Target, SDZ-33, an F-box associated domain-containing protein from Caenorhabditis elegans: MATVPFPILCLPDFVLQKSLKLMGVVEHLCLSILSKNIKQLIATLKGYPKCFSFKFVPFTSLTVVGERFKHFSFRFDIDESSQNANLRSYTDEGTYITLTVPGFTVKHWIEHVAYVLCRNNSIKLVLWEPNIDEVYEIVKDMRTVEVVIVSSEIQSCHLLKLFPSLRYLGVYKAPISAQILTYNLLHLEVKTKVTLNDILISNCSNFSISGNDVSDKELNFFMRSWIKGSNPRLTKFYIRNSLRVRDPYLETVLFQNIDYIETHKKIYWRTFEISRPDGTKADVMWDPLYNSYFNMTVQH

Starting binder, a 119-residue nanobody: QVQLVESGGGLVQPGGSLRLSCAASGFTFSSSLMTWVRQAPGKGPEWIAVISSGGGTMRVDSTKGRFTISRDNAKNTLYLQMTSLKPEDTALYYCAKGIPWRQHYMDYRGPGTQVTVSS

A model of the two together, with the target as the first chain:
Amino acid sequence: MATVPFPILCLPDFVLQKSLKLMGVVEHLCLSILSKNIKQLIATLKGYPKCFSFKFVPFTSLTVVGERFKHFSFRFDIDESSQNANLRSYTDEGTYITLTVPGFTVKHWIEHVAYVLCRNNSIKLVLWEPNIDEVYEIVKDMRTVEVVIVSSEIQSCHLLKLFPSLRYLGVYKAPISAQILTYNLLHLEVKTKVTLNDILISNCSNFSISGNDVSDKELNFFMRSWIKGSNPRLTKFYIRNSLRVRDPYLETVLFQNIDYIETHKKIYWRTFEISRPDGTKADVMWDPLYNSYFNMTVQH
Amino acid sequence: QVQLVESGGGLVQPGGSLRLSCAASGFTFSSSLMTWVRQAPGKGPEWIAVISSGGGTMRVDSTKGRFTISRDNAKNTLYLQMTSLKPEDTALYYCAKGIPWRQHYMDYRGPGTQVTVSS
Repeated sequence: MATVPFPILCLPDFVLQKSLKLMGVVEHLCLSILSKNIKQLIATLKGYPKCFSFKFVPFTSLTVVGERFKHFSFRFDIDESSQNANLRSYTDEGTYITLTVPGFTVKHWIEHVAYVLCRNNSIKLVLWEPNIDEVYEIVKDMRTVEVVIVSSEIQSCHLLKLFPSLRYLGVYKAPISAQILTYNLLHLEVKTKVTLNDILISNCSNFSISGNDVSDKELNFFMRSWIKGSNPRLTKFYIRNSLRVRDPYLETVLFQNIDYIETHKKIYWRTFEISRPDGTKADVMWDPLYNSYFNMTVQH
Repeated sequence: QVQLVESGGGLVQPGGSLRLSCAASGFTFSSSLMTWVRQAPGKGPEWIAVISSGGGTMRVDSTKGRFTISRDNAKNTLYLQMTSLKPEDTALYYCAKGIPWRQHYMDYRGPGTQVTVSS
């Protein structure tokens, strides 16, 4: 038994939990490396902080995104000879600190942070230029892995082999491949160039495209194809057009040879409904002033 | 009763090195969190580093990695290895039992050892 009642680690659980609820994510992580008892208590602590997402930039950084989209970023400091890794971050008071646990590698930190702060074993990979096989070994035990490709050097075929249950994929700079387009993704986000043919062959449920200029004639062809049964898994299709000046989409071009109903008409937005022959309906809207977006959402 | 006694301070030229020691008694040192804190004249205390019983550490980066905390549980002694010392490192350095980033968590501290860095 300790003969001295202070430090905080000797406090009764009720008082300790009350104190922990007043602390931030970085303080929780700091305390979790100092005591197994505190590690467990923080991991079971209800409420704040609560991990909303868990983002990993391999060998560079780890970000916990909590409630109200608060970001808590940690940078890795890796010893090349031993592969031991330290974490560096700012405290809530603005002090920059380094956390060290003997023998911890990047994988040990991923597992520790997930256990203490996130509890959902879900991770988002942001792939700049890493060795994808090394990344796989770090994250293979995570329950859910989401991937964003921000480098043209990442091979899509190899990625899909490593992550056969992939549900969420972003492709920002790499050329988009037919293997990715036809994969049964829940979400596909594309910031690289895509063609009308790429859109037509896609098999994802939610498809977001930005940084592309898709014309109203191309969208007309897409919608006519959808009416005939293309893109059978699609529930949402969203285009964020560039902010370059161009003519807005024309209703007469968009809906050429399409039966439609206008379901909402206000000064700032209009909503239209189109239907498949089997009765499946979709809502269509776009920015009528600046052509900044197009949206089609399948009704269920 | 908890006792912490620091030693190893002194006058040193810029760029020099010192190793501070803290002899602990009156508690189970090997299971305790230990902290180094410094206080410059006319300033509030600034914690520098914390070490757990298992060797996990935290340090402030304001020292640019020049300071290393360590412990020898067999000798009940806490250490601070200081290198590349600068005039702004001039302060009273003391060890404390507990966690430093909230002042009420550091209930036990020693009297400190003076470090003076001047040319």

The site has two parts. Target helices present a largely hydrophobic surface, including Leu9, Cys30, Leu31 and Leu34, with the acidic Glu27 alongside, and the nanobody's CDR loops rest against it. Nearby, a target strand running from Thr95 to Thr100 pairs, backbone to backbone, with the end of CDR2 and the framework that follows.

All structures and binding outcomes here come from computation, not from measurement. Each variant makes one edit to the parent sequence, meaning the best design so far, and is compared with it. Residues are numbered sequentially along each chain, not by an antibody scheme.

## Variant 1: L33N

What happens when L33N puts a polar asparagine in place of a CDR1 leucine?

Result: Predicted binding is about the same, and the parent sequence stays. Binder Leu33 lies against target Leu9 and Leu34, while the asparagine variant has no reliable pose. The contacts cannot explain why losing the leucine costs so little.

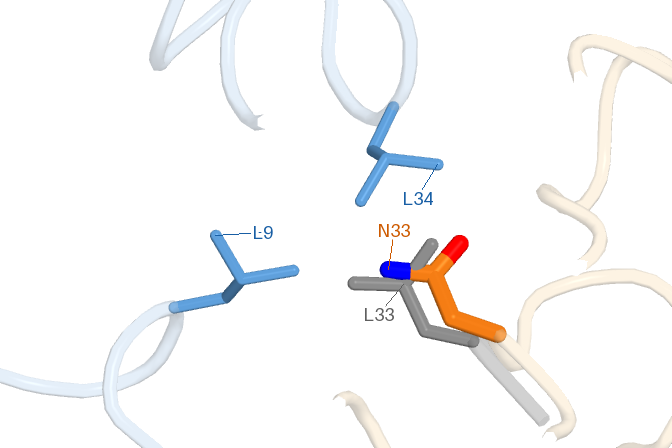
The L33N edit beside target Leu9 and Leu34, with the old side chain in gray, the new one in orange and target residues in blue. These views use one predicted model apiece and draw its polar contacts as dashes; the text counts only contacts that most of the models share.

## Variant 2: L33M

How does a longer, flexible side chain fare at the same position, with L33M?

Result: The variant scores below the parent sequence and is dropped. It cannot be placed confidently on the target, so whether methionine keeps the contacts with target Leu9 and Leu34 is unknown. Hydrophobicity alone does not seem to be enough here.

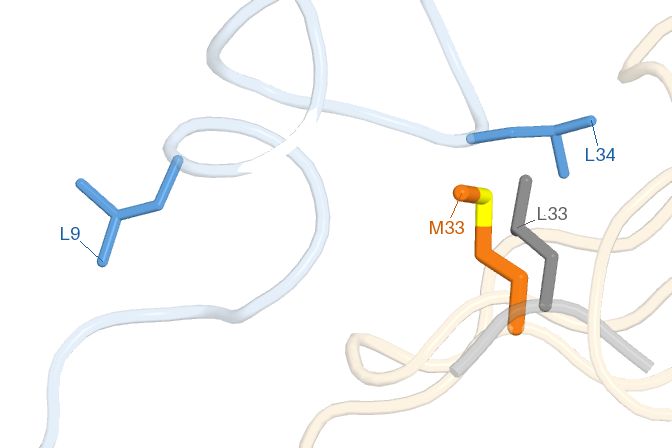
The L33M edit with target Leu9 and Leu34.

## Variant 3: M58W

What does a large aromatic ring do in CDR2, with M58W?

Result: The edit is predicted to weaken binding, so Met58 stays. The binder's methionine touches target Cys30 and Leu99, bridging helix and strand. No dependable pose emerges with tryptophan, whose rigid ring may be a poor fit between the two.

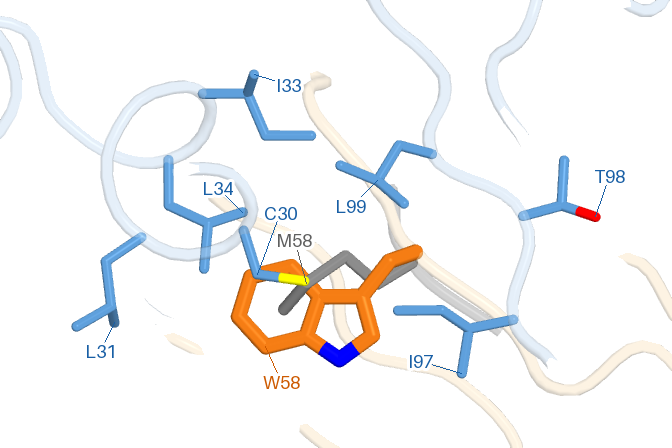
The M58W edit among target residues including Cys30, Leu34, Ile97 and Leu99.

## Variant 4: L33I

Does it matter if L33I swaps the CDR1 leucine for its isomer?

Result: Predicted binding is stronger, and L33I joins the parent sequence. Binder Ile33 meets target Leu9 and Leu34, just as leucine does, so new partners do not explain the gain. Isoleucine branches closer to the backbone, and that shape may fit better or steady the local structure.

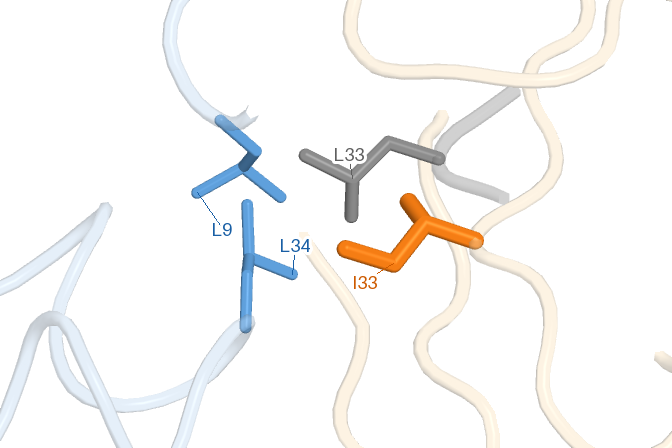
The L33I edit with target Leu9 and Leu34.

## Variant 5: W101R

What if W101R trades a CDR3 tryptophan for a positive charge?

Result: This variant scores far below the parent sequence and is set aside. Binder Trp101 rests against target Glu27 and Cys30. Arginine could in principle pair with the glutamate, but the variant's pose is uncertain. The likely loss is the ring's broad, flat packing surface.

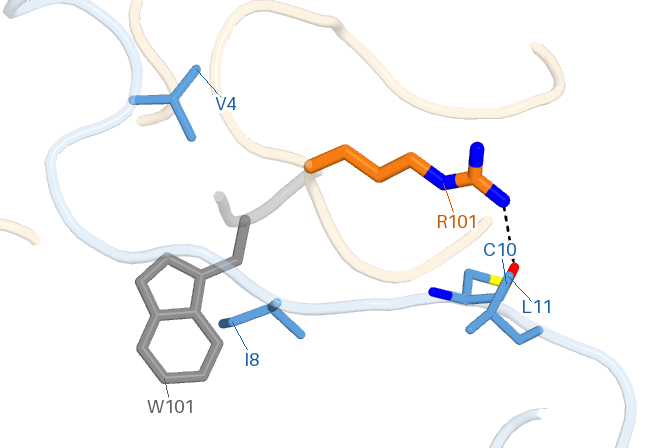
The W101R edit, with the old binder laid onto the new pose, near target Val4, Ile8, Cys10 and Leu11.

## Variant 6: R102A

Next door in CDR3, what comes of trimming arginine to alanine with R102A?

Result: Predicted binding is weaker, and the edit is not kept. Binder Arg102 forms a salt bridge with target Glu27, whereas alanine only grazes target Pro7, Ile8 and Leu9. The pose shifts: binder Gln103 gains hydrogen bonds to the backbone of target Phe6 and Pro7, and binder Ile99 leaves target Leu9. The new contacts apparently do not make up for the lost ones.

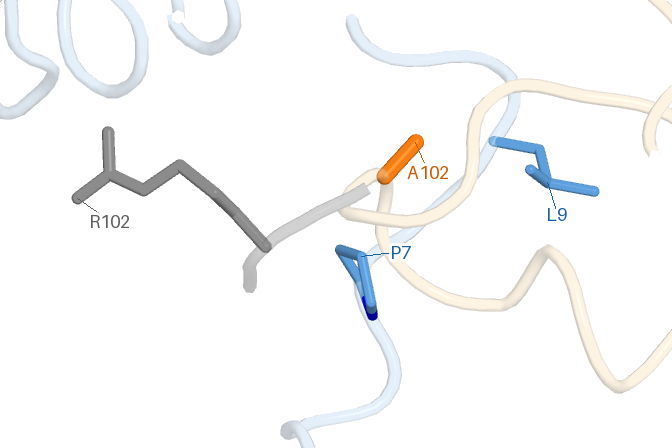
The R102A edit, with the old binder laid onto the new pose, near target Pro7 and Leu9.

## Variant 7: R59N

How does the strand-pairing stretch of CDR2 respond to R59N?

Result: The edit is predicted to weaken binding greatly, so Arg59 remains. The binder's arginine lies against target Thr98, and their backbones share a hydrogen bond. The asparagine variant gives no trustworthy pose. Asparagine tends to favor turns over strands, so it may unsettle the pairing.

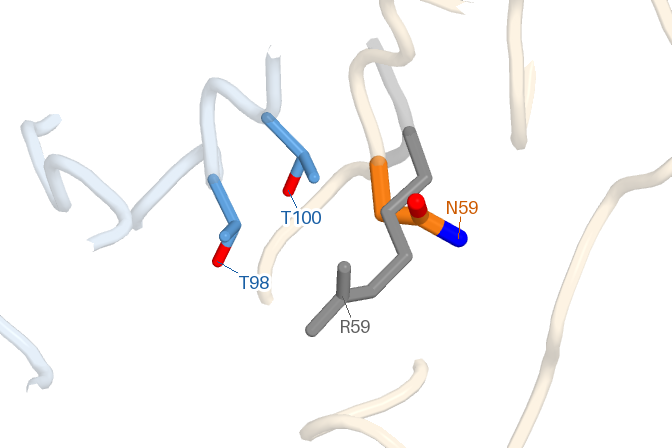
The R59N edit with target Thr98 and Thr100.

## Variant 8: R102F

What happens when R102F replaces the CDR3 arginine with an aromatic ring?

Result: The variant scores above the parent sequence and takes its place. The salt bridge to target Glu27 is gone, but binder Phe102 settles against target Ile8, Met23 and Leu31. Binder Met58 and Ile99 also gain contacts with target Leu34 and Leu31, respectively. Read alongside R102A, this suggests that the charge is dispensable if its replacement is large enough to cover the hydrophobic patch.

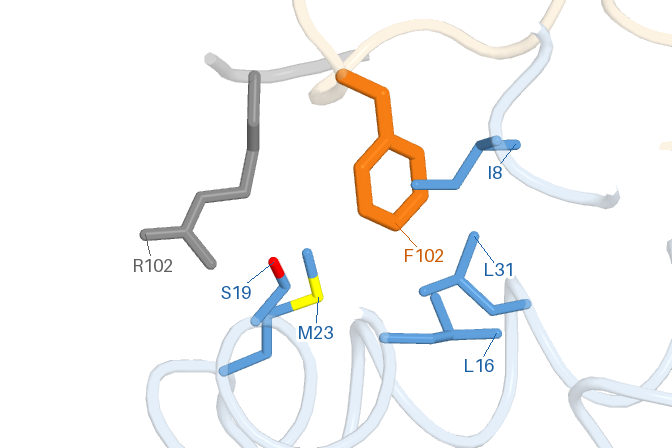
The R102F edit, with the old binder laid onto the new pose, among target Ile8, Leu16, Ser19, Met23 and Leu31.

## Variant 9: G55V

What is the effect of giving a CDR2 glycine a branched side chain, with G55V?

Result: Predicted binding is probably weaker, and Gly55 stays. The glycine only brushes target Thr100 and Pro102, and valine does little more. Hydrogen bonds appear elsewhere, including one from binder Trp101 to target Glu93, but binder Met58 loses target Leu34 and binder Phe102 loses target Leu31. Valine may nudge the loop at some cost to hydrophobic packing.

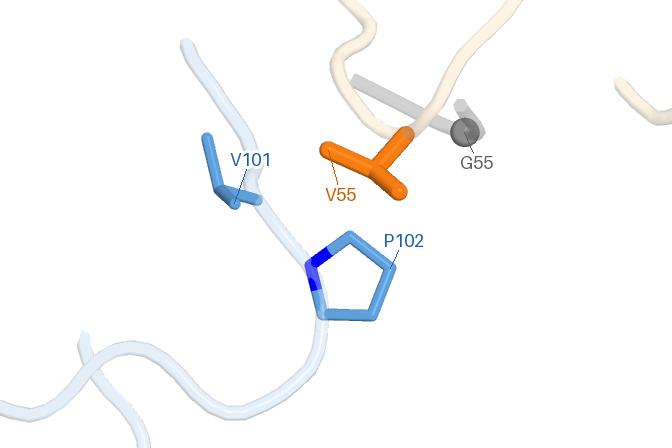
The G55V edit with target Val101 and Pro102.

## Variant 10: G56L

How does the neighboring glycine take a leucine, with G56L?

Result: The variant scores far below the parent sequence and is discarded. Binder Gly56 sits in light contact with target Ile33 and Leu34 on the helix, and with target Thr100 to Pro102. With leucine, the binder has no convincing placement, perhaps because the gap is too narrow for it.

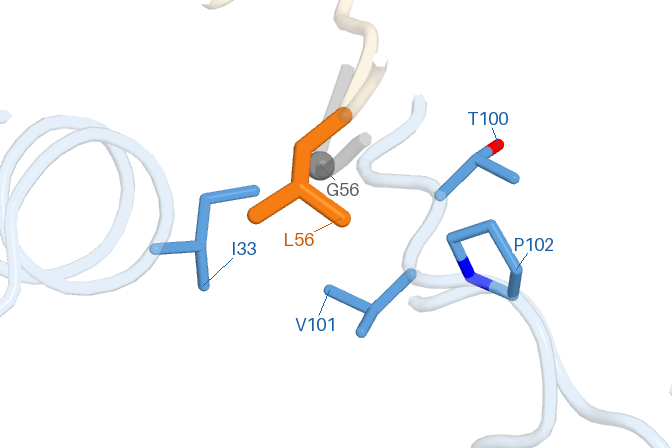
The G56L edit with target Ile33, Thr100, Val101 and Pro102.

## Variant 11: G56S

What does serine do in the same spot, with G56S?

Result: The edit is predicted to strengthen binding and is carried forward. Where glycine only skims the surface, binder Ser56 hydrogen-bonds to the backbone of target Ile33 and nestles against that residue and target Val101. Serine seems small enough to fit where leucine may not, and its hydroxyl finds a partner.

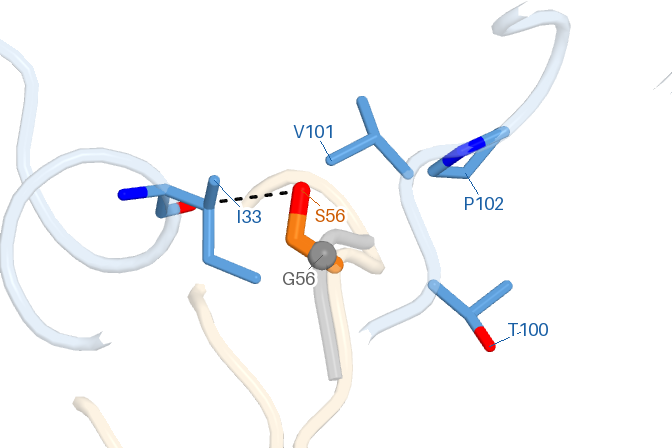
The G56S edit with target Ile33, Thr100, Val101 and Pro102.

## Variant 12: T57L

What follows when T57L makes the next CDR2 residue more hydrophobic?

Result: Predicted binding is essentially unchanged, so the parent sequence keeps Thr57. Either residue makes the backbone hydrogen bond to target Thr100, and leucine adds packing against it. The binder's N-terminus also picks up target Ala2 and Thr3, but binder Val60 loses target Thr95, and binder Phe102 loses target Leu16 and Leu31. The gains and losses may cancel.

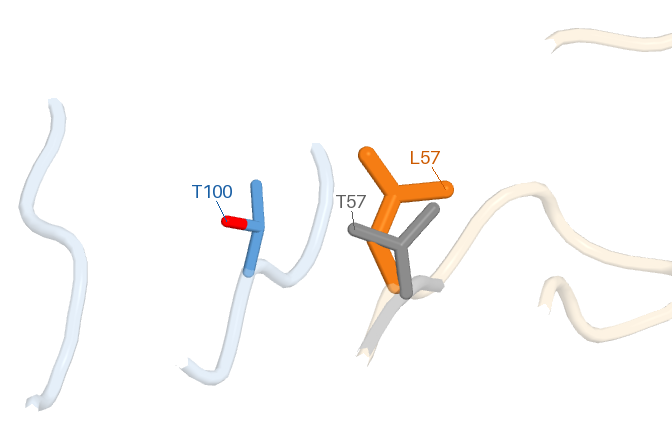
The T57L edit with target Thr100.

## Variant 13: R59L

Back at binder position 59, how does leucine compare with arginine in R59L?

Result: The variant scores about level with the parent sequence and is not adopted. Leucine loses the packing against target Thr98 but keeps the backbone hydrogen bond, while contacts elsewhere reshuffle. Since leucine and arginine both suit strands better than asparagine does, backbone pairing probably matters more here than charge.

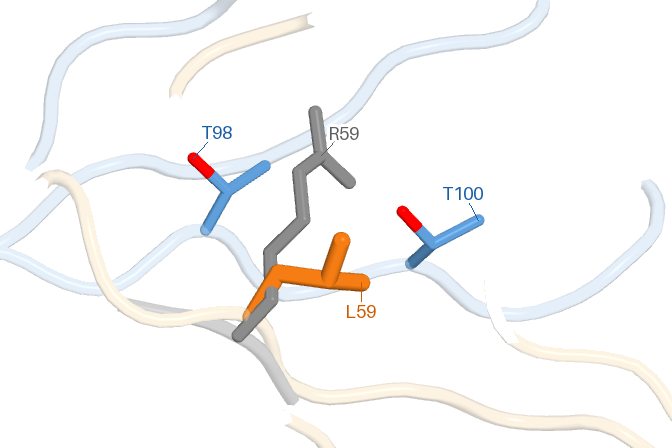
The R59L edit with target Thr98 and Thr100.

## Variant 14: M58H

What happens when M58H puts a compact, polar ring in place of the CDR2 methionine?

Result: Predicted binding is much weaker, and Met58 is retained. Histidine still touches target Cys30 and Leu99, and reaches target Leu34 too. However, binder Trp47 loses target Ile97, and binder Trp101 loses target Glu27. Burying a polar ring is probably costly, and the earlier tryptophan result suggests that rigid rings fit this space less well than a flexible chain.

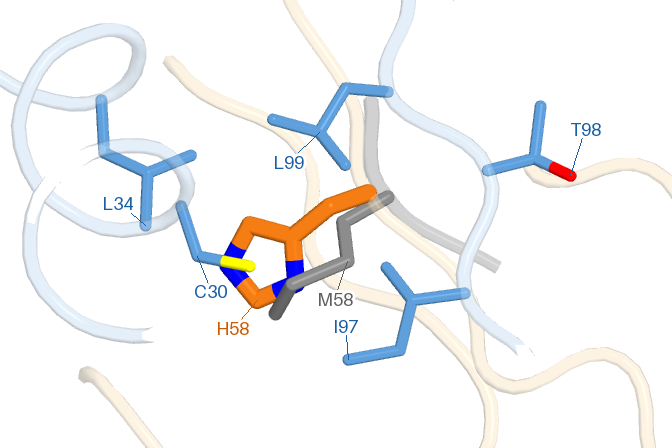
The M58H edit with target Cys30, Leu34, Ile97, Thr98 and Leu99.

## The final design

The best design carries L33I, G56S and R102F: QVQLVESGGGLVQPGGSLRLSCAASGFTFSSSIMTWVRQAPGKGPEWIAVISSGGSTMRVDSTKGRFTISRDNAKNTLYLQMTSLKPEDTALYYCAKGIPWFQHYMDYRGPGTQVTVSS

It scores far above the starting binder, and its interface is predicted with moderate confidence.

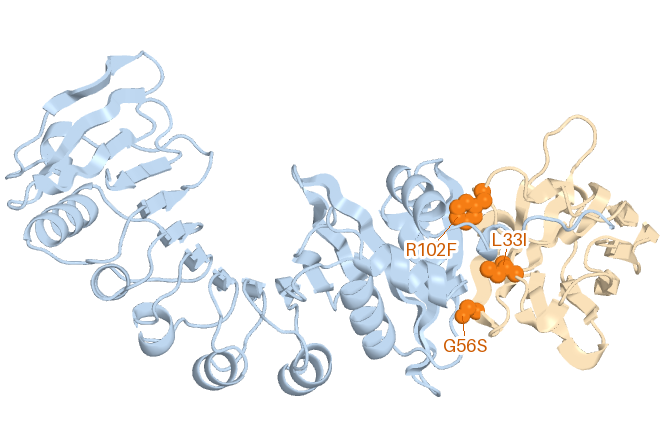
The final complex, with the target in pale blue, the binder in pale orange and the side chains that differ from the start as orange spheres.

## What this target wants

Against the target's helices, the predictions favor well-fitted hydrophobic side chains. Binder position 33 does best with isoleucine, beside target Leu9 and Leu34, and position 58 with a flexible methionine, between target Cys30 and Leu99. In CDR3 they favor aromatics: Trp101 over target Glu27, Cys30 and Leu31, and Phe102 in the patch around target Ile8, Leu16 and Met23.

Along the target's strand, the modelled interface relies on backbone pairing from binder Thr57, Arg59 and Asp61, with Asp61 also forming a salt bridge to target Arg88. Leucine is tolerated at 57 or 59 but brings no predicted gain. Just before this stretch, small residues are favored: serine at 56 and probably glycine at 55.

The predictions argue against methionine at binder position 33, bulk at 56, tryptophan or histidine at 58, asparagine at 59, arginine at 101 and a side chain as small as alanine at 102.